# Substitutions in a minibinder against an ArsR/SmtB transcription factor

The target was a bacterial metalloregulator of the ArsR/SmtB transcription factor family.

Target sequence: MNKNNNIICEVEFIDQKKVKAVQKKLPDDSLINELSETFKSLSDFTRLKILLSLSEDELCVCDIAALTGVSVSAISHQLRLLKNNRLVSYRKERKMVYYSLDDEHISKIVNEATKHCLE

Starting binder sequence: MSREEKLRKLKEKLKALEELFAALMQPDFKASDIVLELEKEGKEEDKEMIKELKEFMKGAEEAMEKVEKAMQEVQRKIRELKQ

Structure prediction before any mutation:
Amino acid sequence: MNKNNNIICEVEFIDQKKVKAVQKKLPDDSLINELSETFKSLSDFTRLKILLSLSEDELCVCDIAALTGVSVSAISHQLRLLKNNRLVSYRKERKMVYYSLDDEHISKIVNEATKHCLE
Amino acid sequence: MSREEKLRKLKEKLKALEELFAALMQPDFKASDIVLELEKEGKEEDKEMIKELKEFMKGAEEAMEKVEKAMQEVQRKIRELKQ
């Protein structure tokens, strides 16, 4: 007796009420595309290490380079990409520039993903 | 000059180079913001300005690379004094 673990949806009907209810709650395709681009930005090892470092404190480019083991020039390019995607922001203090996560939502996303992996 | 004084002066130089690197990043990021906005609007009249800003960004990046090389040389000298 072979039981297929994948139950195929019956072709005779689709639950139209449930489908329509879910459709009304889905974001439109434009927002789904923006979400997709955001997660693509988060999926790089170096960019994630930068974001994880910034989730702990504000850091200058040289501190980030030291923490990641990547050249200062490479970090500056990554920070520009992250800033353009609104994942980080910066402030000037005296002669230095300090970077931080753009808002608490990015911090929560990264932290929750971390908790998931540690389970 | 003592080893301690040489080390202190090298660390001061490194800090100044770090500050210079940060100062070069600012106009590069600003130019990038302007280019992104101009490209979003797509006006034909802005094409020459976009070209000029991209050339400025390339120059700023080249300057940042030169500063990084100077920082690396200072870091090398610091490591040699600690051996």
């Amino acid at each position: 007796m072979n039981k297929n673990n994948n139950i195929i949806c019956e072709v005779e009907f689709i639950d139209q009420k449930k489908v329509k209810a879910v459709q009304k709650k889905l974001p439109d395709d434009s927002l789904i595309n923006e979400l997709s681009e955001t997660f693509k930005s988060l999926s790089d090892f170096t960019r994630l290490k930068i974001l994880l470092s910034l989730s702990e404190d504000e850091l200058c480019v040289c501190d980030i380079a030291a923490l990641t083991g990547v050249s200062v020039s490479a970090i500056s390019h990554q920070l520009r990409l992250l800033k353009n995607n609104r994942l980080v922001s910066y402030r000037k203090e005296r002669k230095m520039v300090y970077y931080s996560l753009d808002d608490e939502h990015i911090s929560k996303i990264v932290n929750e993903a971390t908790k998931h992996c540690l389970e | 000059m003592s080893r301690e004084e040489k080390l202190r002066k090298l660390k001061e130089k490194l800090k100044a180079l770090e500050e210079l690197f940060a100062a070069l990043m600012q106009p590069d990021f600003k130019a990038s913001d302007i280019v992104l906005e101009l490209e979003k609007e797509g006006k034909e009249e802005d094409k020459e300005m976009i070209k000029e800003l991209k050339e400025f960004m390339k120059g700023a990046e080249e300057a940042m690379e030169k500063v990084e090389k100077a920082m690396q040389e200072v870091q090398r000298k610091i490591r040699e004094l600690k051996q």

All structures and binding outcomes below were computed, and none was checked by experiment.

## Design 1: F29Q

The starting binder served as the first template, the best design so far. Glutamine replaced its F29, which lay in helix 1 against target L79, R80, K83 and Y99. Predicted binding under F29Q was severely impaired. No reliable pose emerged, suggesting that a smaller, polar amide could not stand in for the ring's broad nonpolar surface.

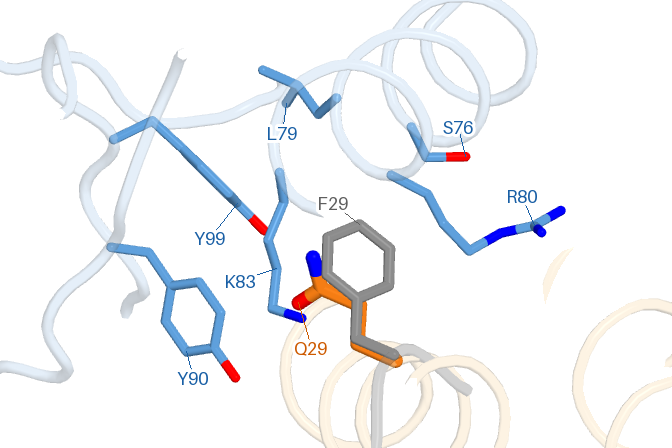
F29Q overlaid on the template's pose, with the old side chain gray, the new one orange, and target S76, L79, R80, K83, Y90 and Y99 blue. Throughout, dashed lines are the polar contacts of just the one model drawn; some don't hold up in repeat predictions, and the text doesn't count them.

## Design 2: E68R

In helix 2, binder E68 formed hydrogen bonds to the backbone of target V72 and S73 and to the S73 side chain. As a result of E68R, much predicted affinity was lost. The binder could not be placed with confidence, probably because arginine cannot accept hydrogen bonds as a carboxylate does.

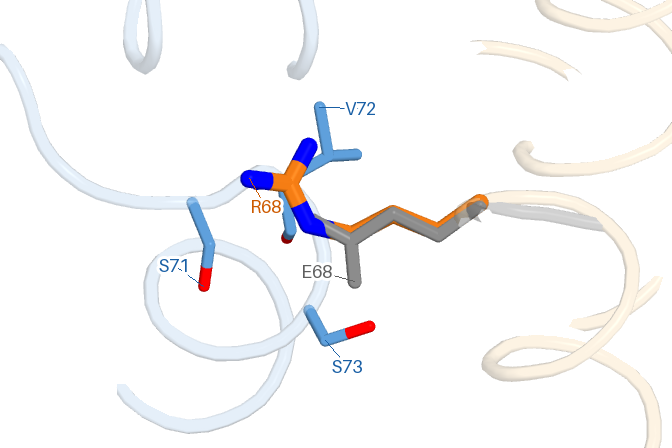
E68R overlaid on the template's pose, beside target S71, V72 and S73.

## Design 3: Q26Y

Tyrosine replaced binder Q26, which rested on Y90 and V97 in the target's strands. Modelled binding after Q26Y was stronger, and this design became the template. Y26 kept both contacts and reached target K92, its ring plausibly covering the strands better. Binder A22, M25 and K30 also gained contacts with target M96, L79 and Y90, respectively.

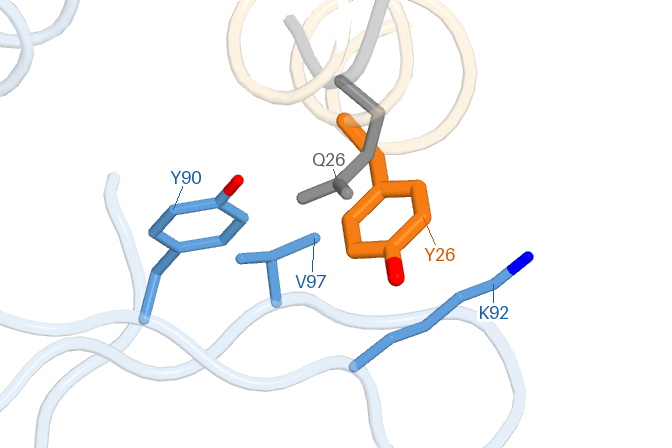
Q26Y with target Y90, K92 and V97.

## Design 4: D33E

Binder D33, in helix 1, packed against target K83 and Y90, forming a salt bridge with the first and a hydrogen bond with the second. With D33E, computed binding came out weaker than for the template. Glutamate kept both polar links but lost the packing, and binder S32 lost its hydrogen bond to K83. The extra methylene apparently disturbed a close fit.

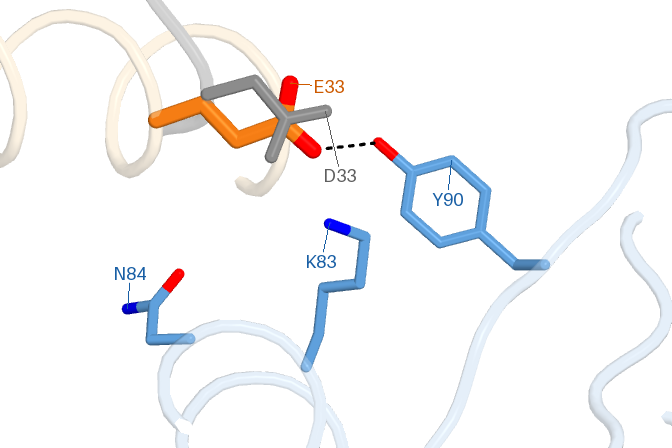
D33E with target K83, N84 and Y90.

## Design 5: K30R

Arginine replaced binder K30, which leaned from helix 1 onto target Y90. Predicted binding under K30R was preserved, and the template kept lysine. Arginine met the same ring, so its guanidinium group seemed to add little.

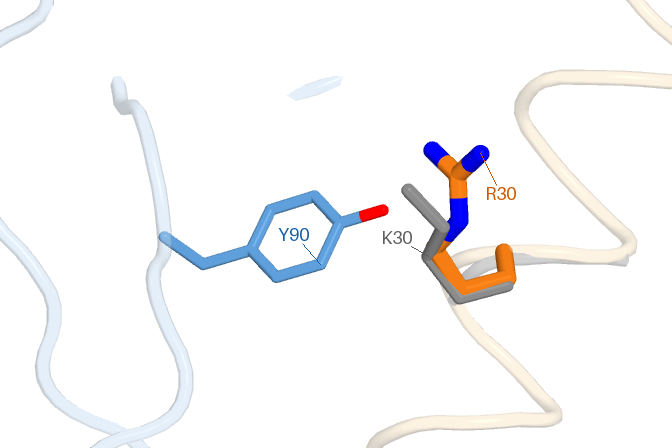
K30R with target Y90.

## Design 6: D33N

Binder D33, the partner of target K83 and Y90, was changed to asparagine. D33N brought a large loss of predicted affinity, and no dependable pose was found. Since asparagine is close to aspartate in size but neutral, the missing charge opposite K83 was the likely cause.

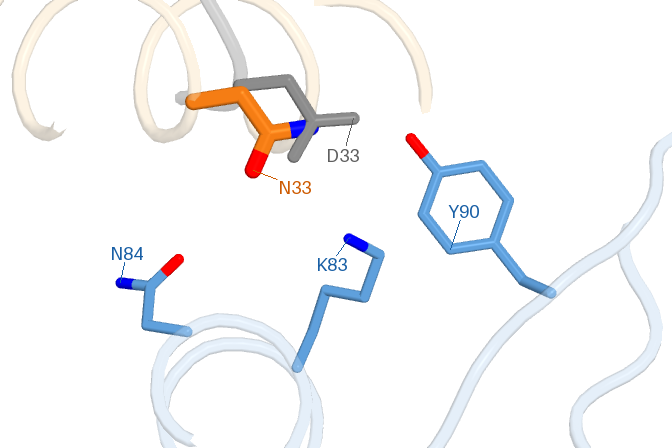
D33N with target K83, N84 and Y90.

## Design 7: E19Y

Tyrosine replaced binder E19, which formed a salt bridge from helix 1 to K95 in a target loop. Expected binding after E19Y was about the same, and the template was unchanged. Y19 lay against target K95 and M96, while binder E68 gained packing with target S73. The added contacts may have offset the lost salt bridge, or neither mattered much.

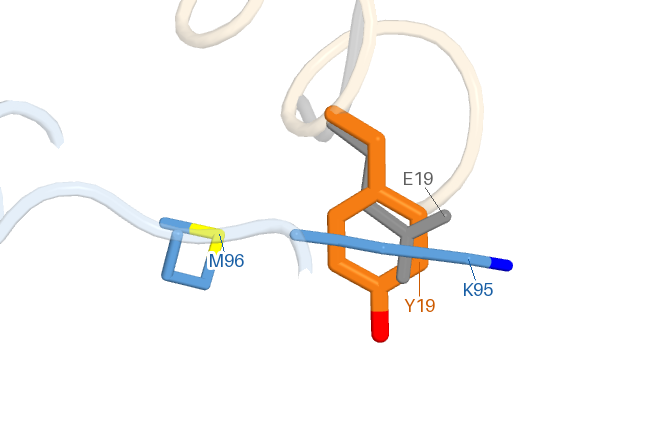
E19Y with target K95 and M96.

## Design 8: E68D

Binder E68, now hydrogen-bonded to the target's V72 backbone and S73 side chain, was shortened to aspartate. With E68D, predicted binding came out stronger than for the template, and the substitution was carried forward. D68 packed against both residues and bonded to the backbone and side chain of S73, although binder M57 lost contact with target R80. The shorter acid probably suited the spacing at the start of this target helix, where backbone NH groups are available.

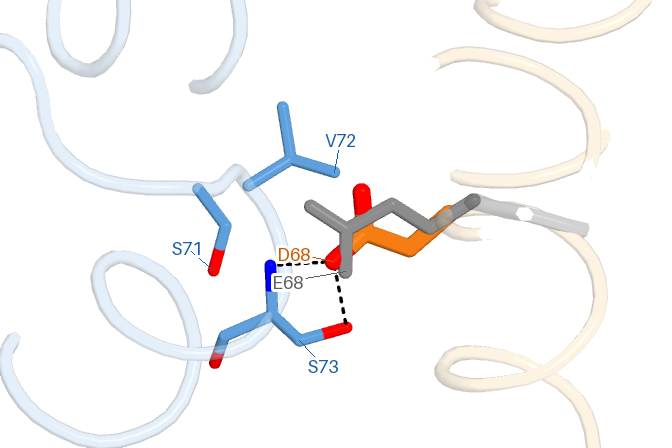
E68D with target S71, V72 and S73.

## Design 9: D68R

Arginine replaced binder D68, which touched target V72 and hydrogen-bonded to S73. Modelled binding under D68R was greatly impaired, with no trustworthy pose. As in design 2, a long, positive side chain appeared ill suited to a helix amino terminus, which generally favors negative charge.

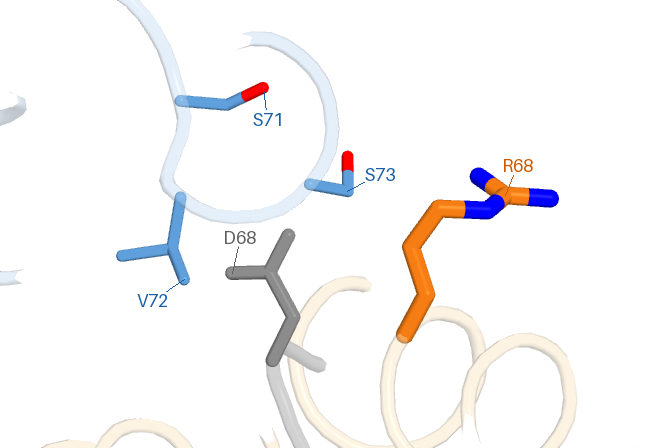
D68R with target S71, V72 and S73.

## Design 10: M25E

Binder M25, in helix 1, sat among target V61, S76, L79 and Y99. As a result of M25E, predicted affinity was gained, and this design became the template. E25 hydrogen-bonded to S76 and Y99 and still packed against Y99, while binder S32 gained contact with target R80. Pairing with the hydroxyl groups seemingly outweighed the nonpolar contacts given up.

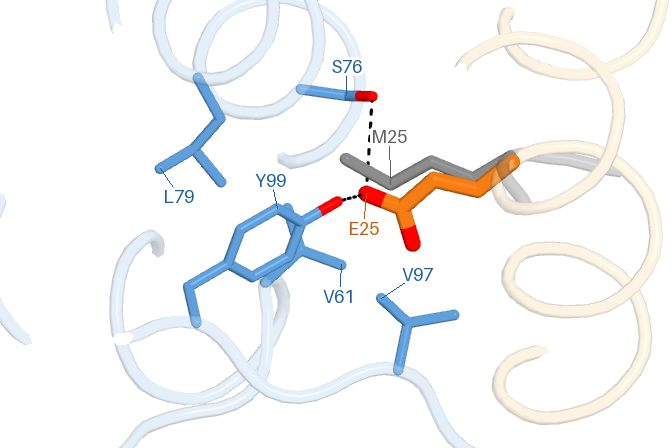
M25E with target V61, S76, L79, V97 and Y99.

## Design 11: D33L

Leucine replaced binder D33, which still made polar links to target K83 and Y90. Computed binding after D33L was far weaker. Leucine touched both residues but bonded to neither. Binder K30 also left Y90, and binder S32 lost its hydrogen bond to K83. Packing alone appeared insufficient here.

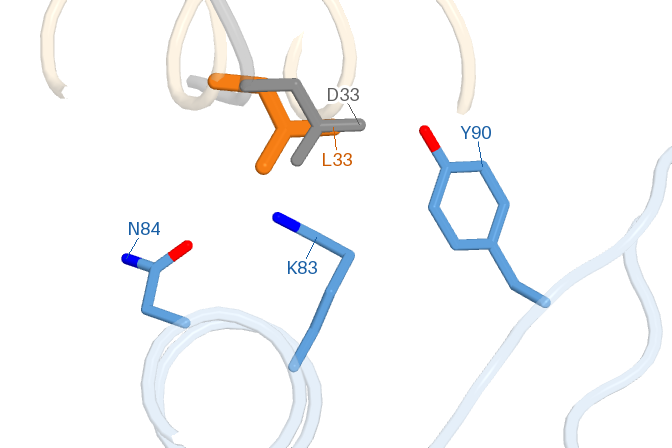
D33L with target K83, N84 and Y90.

## Design 12: E19Y

Tyrosine again replaced binder E19, which now touched target K95 without a salt bridge. With E19Y, predicted binding came out about equal to that of the template, which kept glutamate. Y19 contacted target K95 and M96, while binder E25 lost its hydrogen bond to target S76. Similar results in two backgrounds suggested little preference between these residues.

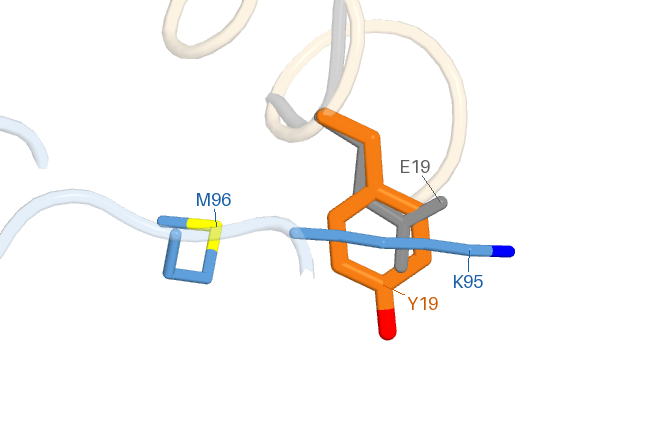
E19Y beside target K95 and M96.

## Design 13: K30V

Valine replaced binder K30, which rested on target Y90. Expected binding under K30V was preserved, and the template stayed as it was. Valine only grazed Y90, and binder M71 lost contact with target V72, implying that neither contact contributed much.

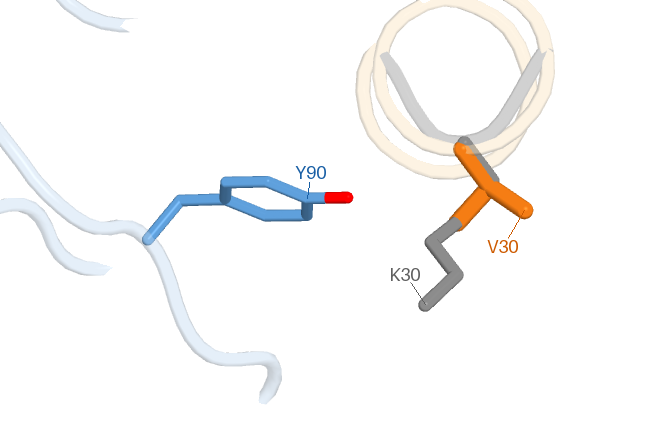
K30V with target Y90.

## Design 14: F21S

Binder F21, in helix 1, covered target V61, V72, S73 and S76. As a result of F21S, predicted affinity fell sharply. The binder's placement became uncertain, presumably because serine was too small and polar to cover the two valines.

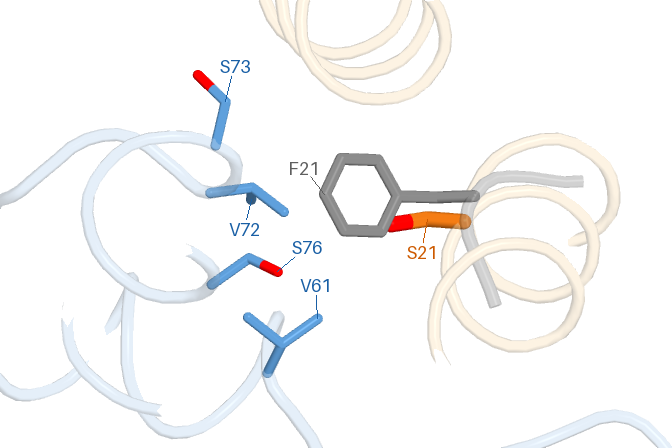
F21S overlaid on the template's pose, beside target V61, V72, S73 and S76.

## Design 15: E65L

Leucine replaced binder E65, a helix 2 residue that scarcely reached target S73. Modelled binding after E65L was essentially the same, and the substitution was not retained. Leucine did pack against S73, but a small, polar partner probably offered little hydrophobic benefit.

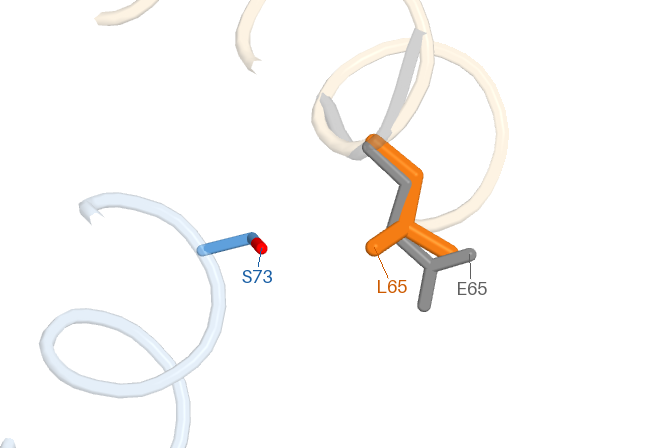
E65L with target S73.

## Design 16: D33Y

Tyrosine replaced binder D33 at its contact with target K83 and Y90. With D33Y, predicted binding came out far weaker than for the template. Y33 found no consistent partner, and binder K30 and S32 lost the same interactions as in design 11. The neutral ring could not form the salt bridge and was probably too bulky as well.

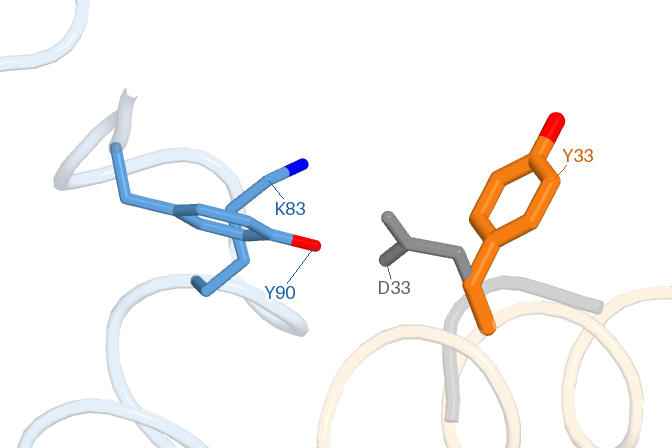
D33Y with target K83 and Y90.

## The final design and the target's preferences

Design 10, carrying M25E, Q26Y and E68D, ranked highest, with predicted binding far stronger than that of the starting binder.

Final binder sequence: MSREEKLRKLKEKLKALEELFAALEYPDFKASDIVLELEKEGKEEDKEMIKELKEFMKGAEEAMEKVDKAMQEVQRKIRELKQ

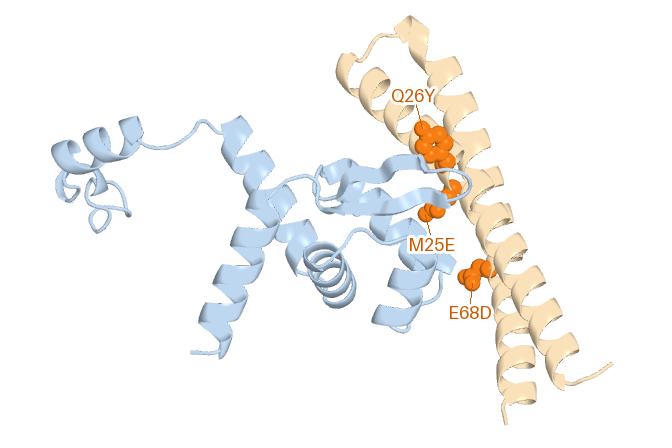
The final complex, with the target pale blue, the binder pale orange and the side chains that differ from the start as orange spheres.

The predictions favored three aromatic residues along binder helix 1: F21 against target V61 and V72, Y26 across Y90, K92 and V97, and F29 among L79, R80, K83, Y90 and Y99. They also favored three acids on the binder: E25 facing the hydroxyls of target S76 and Y99, D33 paired with K83 and Y90, and D68 beside V72 and S73. Length mattered as well as charge, since aspartate outranked glutamate at both 33 and 68.

Binder positions 19, 30 and 65 tolerated the substitutions tried. Binder D28 and E61 formed modelled salt bridges with target R80, but neither was varied, so their contribution remained untested. The changes to avoid, by these predictions, were a smaller polar residue at 21 or 29, an uncharged or longer residue at 33, and arginine at 68.